Client: What is the target, and where does the binder sit?

Consultant: It is a DUF7344 domain-containing protein from Halobacteriales, possibly just one domain of it. The site combines helices and loops near both ends of its sequence.

Client: Here is the target: MGTEHDPEVLEGESDFQDDAETESLRSTSIAIDDLFDVLAHPANRYALTFLLQADDSVYSHELVEYIVEQTEPPEGLSEAEYRGQINARLLHASLPKLSDIGLIEFDERRQRITETDETAVALPYLRMALLQQTTDE

And the starting design, an 89-residue minibinder: SNMTHAEKIKTRDFLLLQATVVKSDANKVKAEILRLQRELAESGLPDPKKEKRLRKAQGIFGASINLFNHLKRAYHKVQREIDEDDANN

A model of the two together, with the target as the first chain:
């Protein structure tokens, strides 16, 4: 796929019109604005990326390690302090928000994060957000 | 809009790129949906794993269509702004 694209790709909307009405009703349990809102935050993008790569579920500590591997600790923080900050952010902000809108299930007793039927709905939006992030670099 | 003309052009090009990728991926998902439906119909037996894969694919497809239509609307809006800028120059 090159950098130059044909605007006529947008004119083929009739290929999707009947399918869109059917699939939109099935997939509209999560509002598009909520998807954009949660995907604006890097921790949420990391969580969804990691979960979508896994076979159904992950432990929260595995997600913390994934984020540590994908990022650099702020200057002046030990690795242990950084893990603690990531874990606190996940537990108090990211995981509750993702669970509230139905993108994940979080079992607090087992510290397990599980896909829902809606998790995959985020995939096209996540891919767009990640592509925008790389073009900003 | 408060965007400059150059920013509008960059945004339009990004929207077209994204819409193109989303449409391409949606077509692949549609092909997978049709394959799974055919396999389930030919079997005639319950297959919970395939049924789960089908529901996931249908969700991804519906989300892809919603995103494509959003990007298409955004593209045309920005293109109108670019055309207005050019007409006023």
């Amino acid at each position: 796929m090159g950098t130059e694209h044909d605007p006529e790709v947008l004119e083929g909307e009739s290929d999707f019109q009947d399918d869109a009405e059917t699939e939109s009703l099935r997939s509209t349990s999560i509002a598009i604005d909520d998807l954009f809102d949660v995907l604006a935050h890097p921790a949420n993008r990391y969580a969804l990326t990691f979960l979508l790569q896994a076979d159904d579920s992950v432990y929260s500590h595995e997600l913390v390690e994934y984020i540590v591997e994908q990022t650099e600790p702020p200057e002046g923080l030990s690795e242990a302090e950084y893990r603690g900050q990531i874990n606190a952010r996940l537990l108090h902000a990211s995981l509750p928000k993702l669970s509230d809108i139905g993108l994940i299930e979080f079992d607090e007793r087992r510290q397990r994060i599980t896909e829902t039927d809606e998790t995959a709905v985020a995939l096209p939006y996540l891919r767009m957000a990640l592509l925008q992030q790389t073009t900003d670099e | 809009s408060n965007m400059t003309h150059a920013e509008k052009i960059k945004t339009r090009d990004f929207l077209l790129l994204q819409a193109t990728v989303v449409k391409s991926d949606a077509n692949k998902v549609k092909a997978e949906i049709l394959r799974l439906q055919r396999e389930l119909a030919e079997s005639g037996l319950p297959d919970p794993k395939k049924e789960k894969r089908l529901r996931k694919a249908q969700g991804i497809f519906g989300a892809s269509i919603n995103l494509f239509n959003h990007l298409k609307r955004a593209y045309h809006k920005v293109q109108r702004e670019i055309d207005e800028d050019d007409a006023n120059n």

What holds them together?

Consultant: The binder's first helix meets target His5, Phe16 and Leu131, while its second meets Leu10, Phe36 and Pro124, among others. Every structure and binding effect here is computed, and none is measured.

Client: The first trial changes the binder's glycine 59 to glutamate and tyrosine 75 to phenylalanine. What happens?

Consultant: Computed binding goes down, so the starting sequence remains the working design. Phe75 packs against target Leu10 as tyrosine does. Glu59 only grazes the target, and its charge near target Asp117 may be unfavorable, though neither edit is isolated.

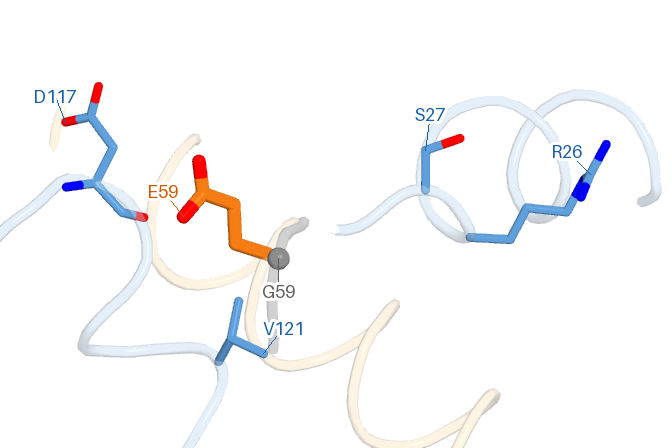
Glycine 59 to glutamate near target Arg26, Asp117 and Val121, with the old side chain gray, the new orange and target residues blue. These views use one predicted model apiece and draw its polar contacts as dashes; some don't hold up in repeat predictions, and the text doesn't count them.

Client: What about phenylalanine 14 to leucine with arginine 55 to glutamine?

Consultant: The ranking is essentially unchanged, and neither edit is kept. Leu14 preserves the packing against target Gln132, while Gln55 gives up only faint contacts with target Arg26 and Asp117.

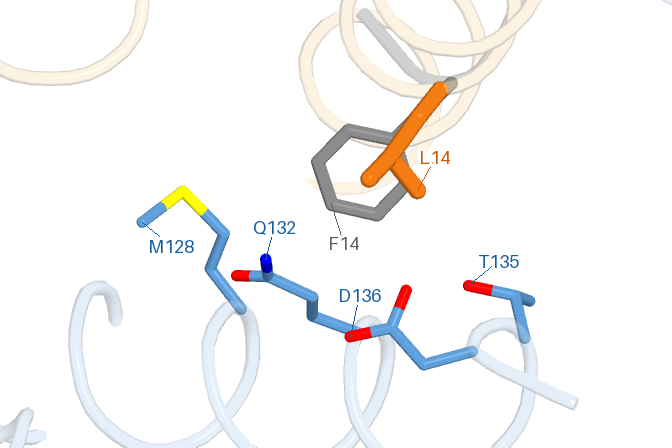
Phenylalanine 14 to leucine near target Met128, Gln132 and Thr135.

Client: And threonine 20 to leucine with asparagine 66 to aspartate?

Consultant: The pair is predicted to boost binding, and both enter the working design. Leu20 trades target His5 for the nonpolar Val9. Where Asn66 only brushes target Tyr125, Asp66 forms a salt bridge with Arg26 and a hydrogen bond to Ser29. The binder also shifts, bringing its Lys30, Ile33 and Leu34 against target Leu25. Any of these could contribute.

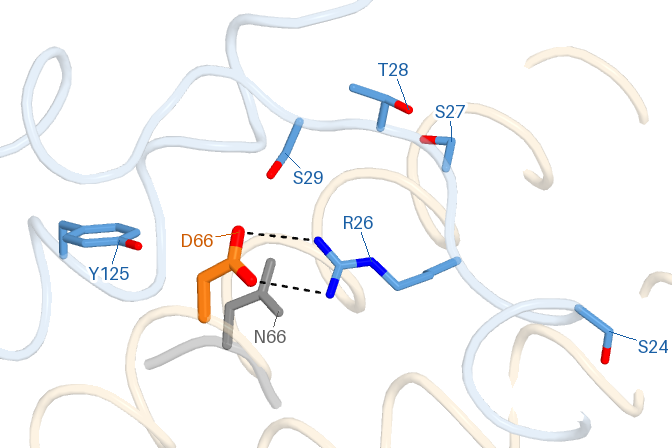
Asparagine 66 to aspartate near target Arg26, Ser29 and Tyr125.

Client: How do lysine 56 to asparagine and serine 64 to leucine fare?

Consultant: They rank far worse and are discarded. No reliable binding arrangement emerges, so any explanation is tentative. Neutral asparagine cannot replace Lys56's salt bridge with target Glu115, and leucine may be too large where Ser64 skims target Pro124.

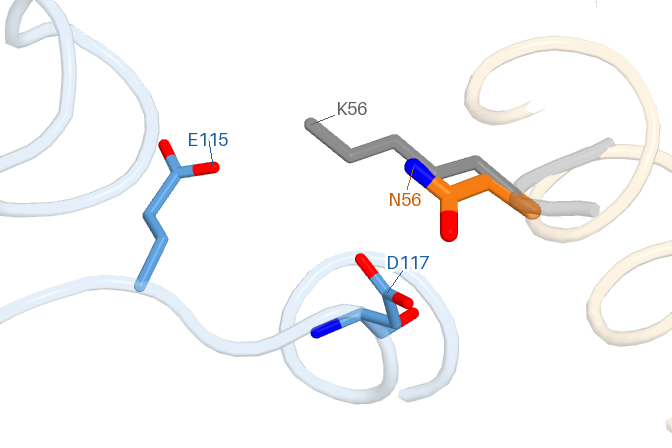
Lysine 56 to asparagine near target Glu115 and Asp117, with the variant laid onto the earlier pose.

Client: Take asparagine 27 to aspartate and leucine 34 to lysine.

Consultant: Computed binding holds about level, and the working design stands. Asp27 remains at the fringe of target Phe16, while Lys34 loses leucine's contact with target Leu25. The binder moves, and new packing against target Leu123 and Pro124 may compensate.

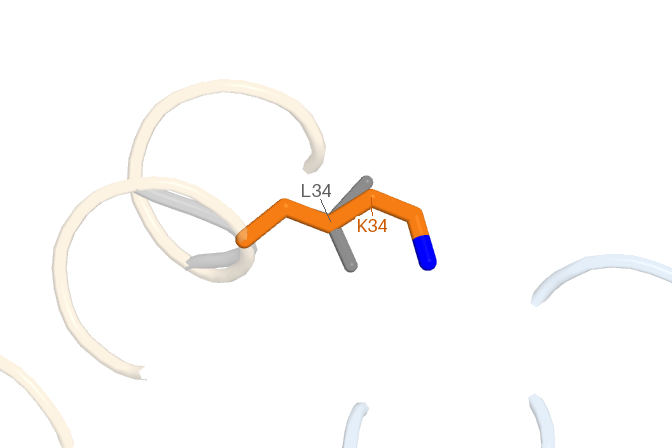
Leucine 34 to lysine, with the old binder laid onto the new pose and no target residue close enough to draw.

Client: What follows from lysine 23 to arginine, phenylalanine 61 to tyrosine and histidine 70 to arginine?

Consultant: The modelled interaction gets weaker, so none is kept. Arg23 exchanges packing on target Phe16 for a salt bridge with Asp15. Tyr61 loses phenylalanine's contacts with target Phe16, Leu25 and Arg26, and Arg70 keeps target Ile32 but loses Phe36. The new charge pair apparently cannot repay the lost packing.

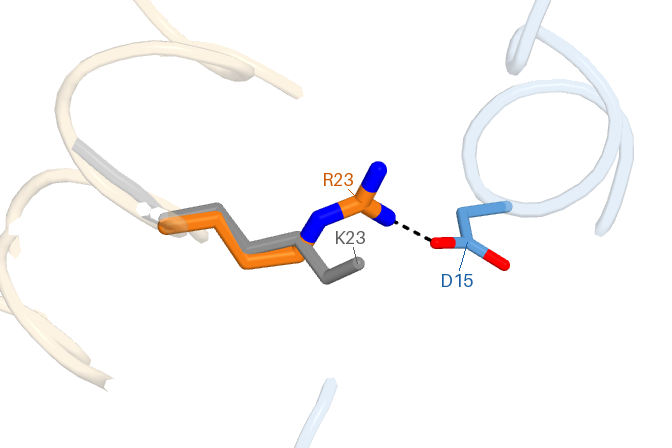
Lysine 23 to arginine beside target Asp15, with the old binder laid onto the new pose.

Client: Trial 7 has asparagine 27 to glycine, lysine 30 to tyrosine and lysine 72 to phenylalanine.

Consultant: These are predicted to destabilize the complex severely and are dropped. The binder shifts, and none of the new residues holds a steady contact. Gone are Lys30's salt bridge with target Glu21 and Lys72's hydrogen bond to the backbone of target Leu10. Glycine may also loosen the helix.

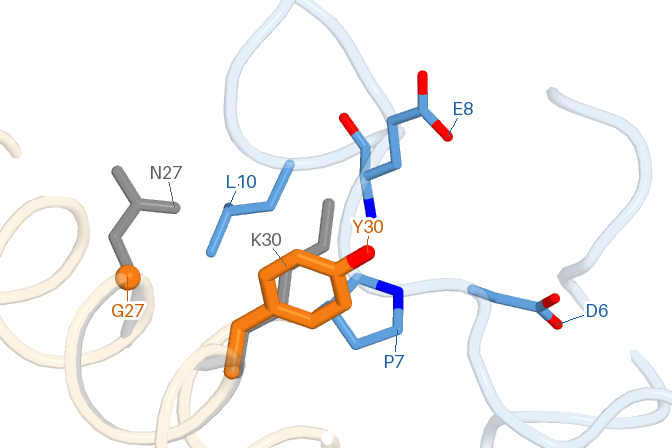
Lysine 30 to tyrosine and asparagine 27 to glycine, with target Asp6, Pro7, Glu8 and Leu10, and the old binder laid onto the new pose.

Client: What about glutamine 18 to methionine with valine 22 to leucine?

Consultant: Computed binding goes up, and both join the working design. Met18 meets target Met128 and Leu131 as glutamine does, but its nonpolar side chain probably suits them better. Leu22 just reaches target Pro124, where valine has no steady contact. Binder Val21 also gains packing against target Leu131, so the credit cannot be assigned.

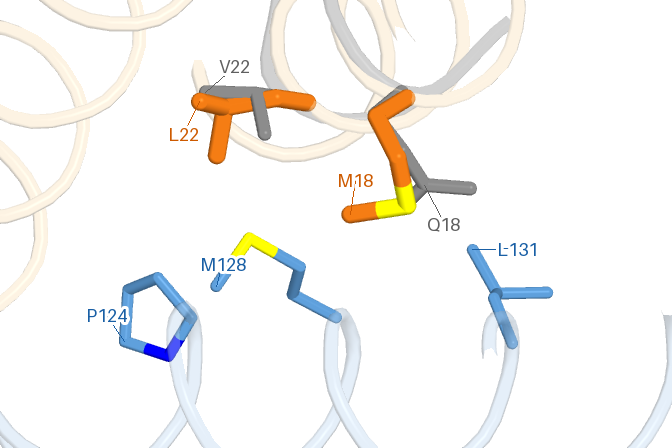
Glutamine 18 to methionine and valine 22 to leucine near target Pro124, Met128 and Leu131.

Client: And leucine 16 to phenylalanine with phenylalanine 61 to glutamine?

Consultant: This variant ranks worse and is set aside. The new ring at binder position 16 keeps target Leu10 and trades His5 for the target's Phe16. Gln61 retains target Leu25 but loses Phe16 and Arg26, and the binder shifts. A polar amide plausibly fills that site less well than a ring.

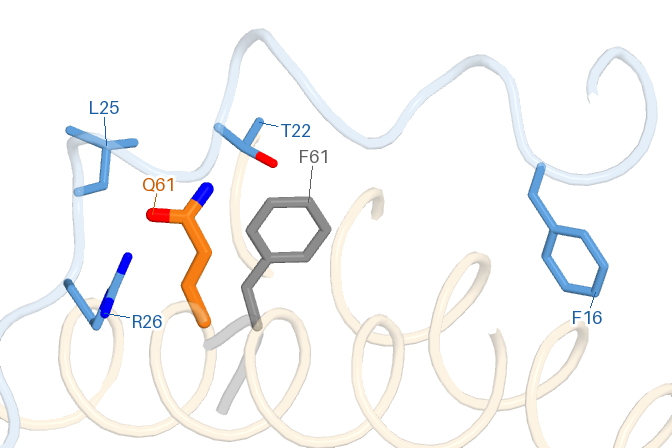
Phenylalanine 61 to glutamine near target Phe16, Thr22, Leu25 and Arg26.

Client: How about arginine 12 to tyrosine and phenylalanine 14 to aspartate?

Consultant: They are predicted to diminish binding, so neither stays. Unlike arginine, Tyr12 packs against target His5 and hydrogen-bonds to the Asp6 backbone. But where Phe14 covers target Leu131, Gln132 and Thr135, the short, charged Asp14 only grazes Thr135. That loss probably outweighs the gain.

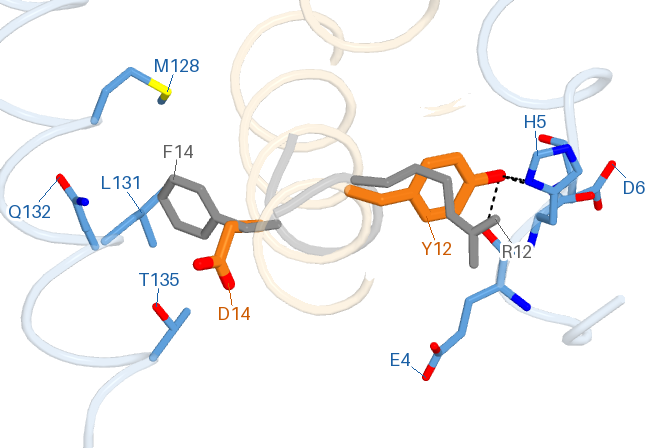
Phenylalanine 14 to aspartate and arginine 12 to tyrosine near target His5, Asp6, Leu131, Gln132 and Thr135.

Client: Trial 11 combines phenylalanine 14 to tryptophan, leucine 34 to arginine and leucine 67 to valine.

Consultant: Computed binding goes down sharply, and all are rejected. The prediction finds no dependable pose, leaving the cause uncertain. Valine may be too short to replace Leu67 against target Phe36, Pro124 and Tyr125, or tryptophan too bulky at 14. Position 34 tolerates a positive charge in trial 5, making arginine less suspect.

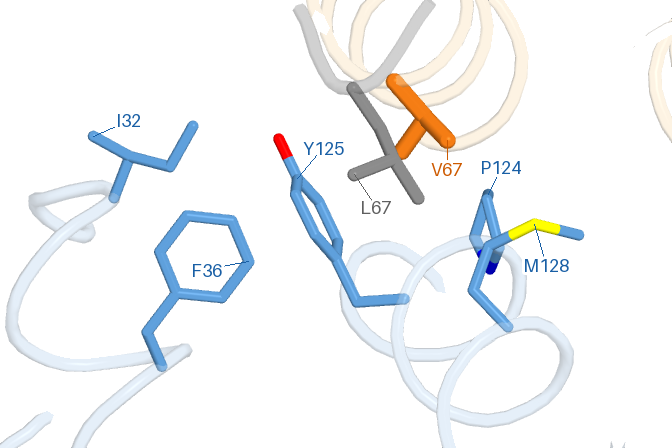
Leucine 67 to valine near target Phe36, Pro124 and Tyr125.

Client: What do lysine 30 to arginine, phenylalanine 61 to tyrosine and glycine 62 to glutamate do?

Consultant: The modelled interaction gets much weaker, and the working design stays. As the binder shifts, Arg30 leaves target Glu21 and Leu25 for Val9, and Tyr61 merely skims target Val9 and Leu25. Glu62 packs against target Leu25 but lacks glycine's backbone hydrogen bond to Arg26. This stretch may have little room for larger side chains.

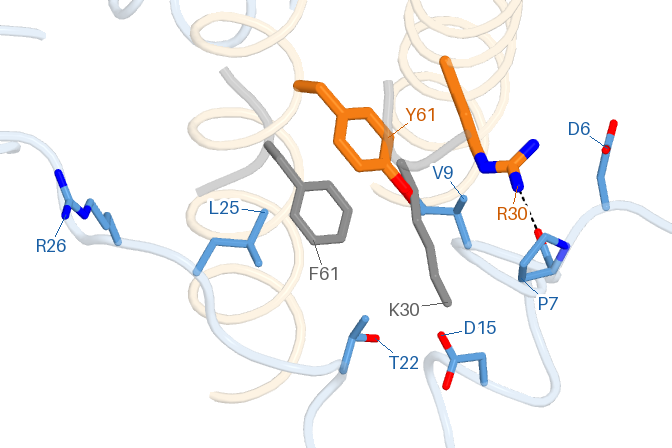
Phenylalanine 61 to tyrosine and lysine 30 to arginine near target Val9, Leu25 and Arg26.

Client: And phenylalanine 14 to leucine, histidine 70 to tyrosine and histidine 76 to tyrosine?

Consultant: Together they are predicted to stabilize the complex, and all enter the working design. Leu14 keeps target Gln132 and Thr135 but releases Leu131. Tyr70 lays a larger ring against histidine's partners, target Ile32 and Phe36, while Tyr76 moves from target Glu11 to Leu10. Binder Lys23 gains a hydrogen bond to the target's Val9 backbone. Since trial 2, which includes Leu14, is neutral, the tyrosines may matter more.

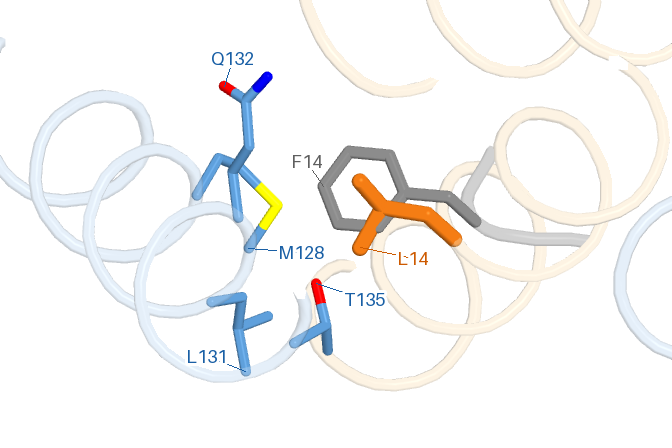
Phenylalanine 14 to leucine near target Leu131, Gln132 and Thr135.

Client: What about leucine 14 to tyrosine with valine 21 to methionine?

Consultant: That pair ranks worse and is dropped. Tyr14 keeps target Gln132 but loses Thr135. Met21 touches only Leu131, whereas valine also packs against target Arg127 and Met128. Both side chains grow yet reach less of this helix, suggesting a poorer fit.

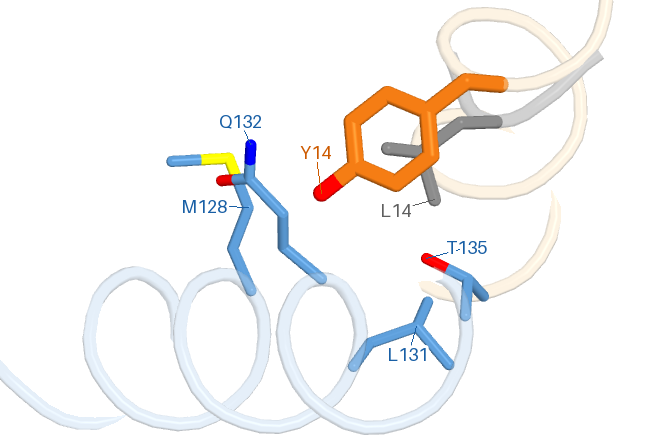
Leucine 14 to tyrosine near target Leu131, Gln132 and Thr135.

Client: Then leucine 14 to phenylalanine with phenylalanine 61 to glutamine?

Consultant: Computed binding goes down, so neither is kept. Phe14 exchanges target Thr135 for Leu131. Gln61 abandons target Phe16, Leu25 and Arg26 for a faint touch on Asp19, and the binder shifts. Earlier working designs accommodate Phe14, so Gln61 is the likelier cause.

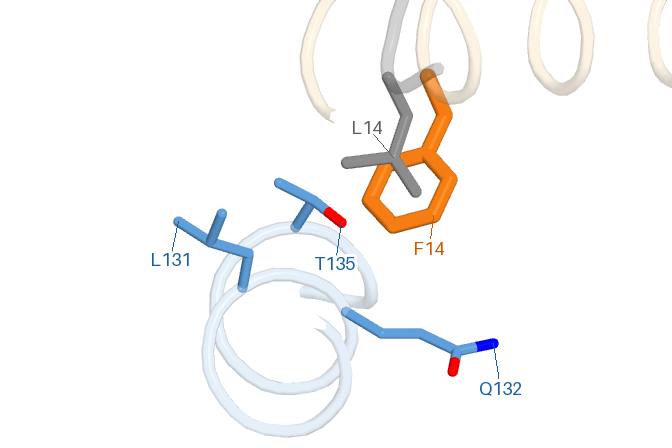
Leucine 14 to phenylalanine near target Leu131, Gln132 and Thr135.

Client: How do alanine 19 to leucine and asparagine 69 to aspartate compare?

Consultant: The modelled interaction is about as strong as before, and the working design stands. Leu19 packs against target Val9, where alanine only brushes Leu10, while Asp69 loses a marginal contact with target Phe16. Binder Leu16 and Phe68 both release target Leu10, perhaps cancelling the gain.

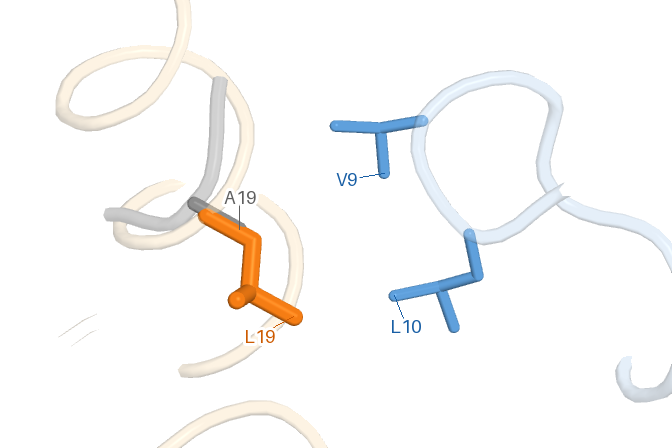
Alanine 19 to leucine near target Val9 and Leu10.

Client: And asparagine 69 to lysine with tyrosine 76 to isoleucine?

Consultant: Computed binding hardly changes, and these are not carried forward. Lys69 replaces that marginal contact with a salt bridge to target Asp18, but Ile76 loses tyrosine's packing against target Leu10. The effects may offset each other.

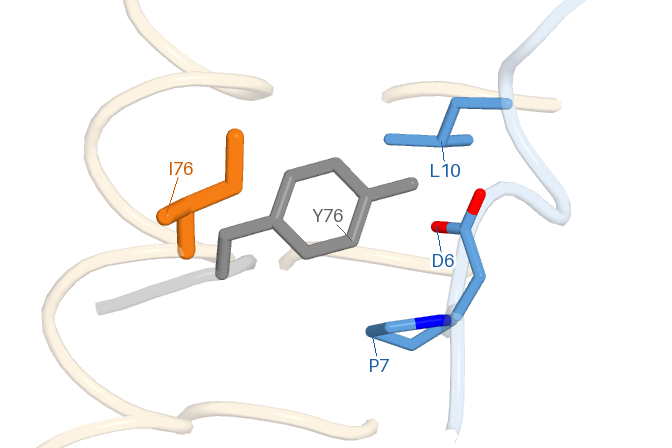
Tyrosine 76 to isoleucine near target Asp6, Pro7 and Leu10.

Client: Which design is best overall?

Consultant: The one from trial 13, which also carries the edits from trials 3 and 8. It ranks far better than the start, with a confidently predicted interface: SNMTHAEKIKTRDLLLLMALVLKSDANKVKAEILRLQRELAESGLPDPKKEKRLRKAQGIFGASIDLFNYLKRAYYKVQREIDEDDANN

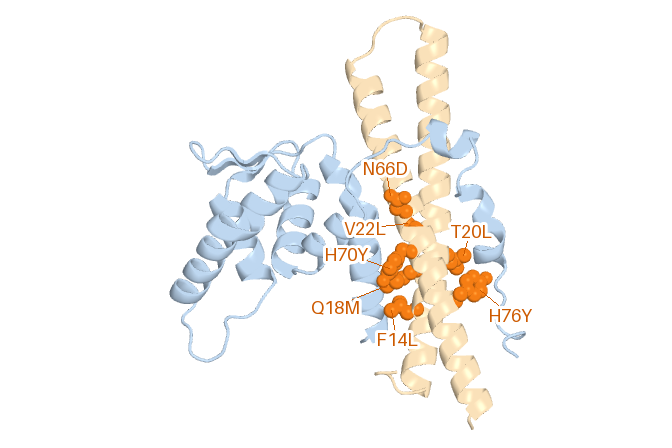
The final complex, with the target pale blue, the binder pale orange and side chains that differ from the start as orange spheres.

Client: So what does this target want from a binder?

Consultant: The predictions favor well-fitted nonpolar packing, though edits always come in groups, so individual preferences are inferred. On the binder's first helix, that means Leu14, Met18 and Val21 along the target helix bearing Met128 and Gln132, plus Leu20 against target Val9. On the second, it means Phe61 against target Phe16, Leu25 and Arg26, Leu67 and Tyr70 against target Phe36, and Tyr76 against target Leu10.

They also favor complementary charges: binder Asp66 with target Arg26, Lys30 with Glu21, and Lys56 with Glu115. Binder Lys72 supplies a hydrogen bond to the target's backbone.

The predictions argue against replacing binder Phe61, Lys30 or Lys56, shortening Leu67, enlarging positions 21, 59, 62 or 64, and placing aspartate, tyrosine or tryptophan at 14. A new salt bridge does not appear to justify sacrificing established packing.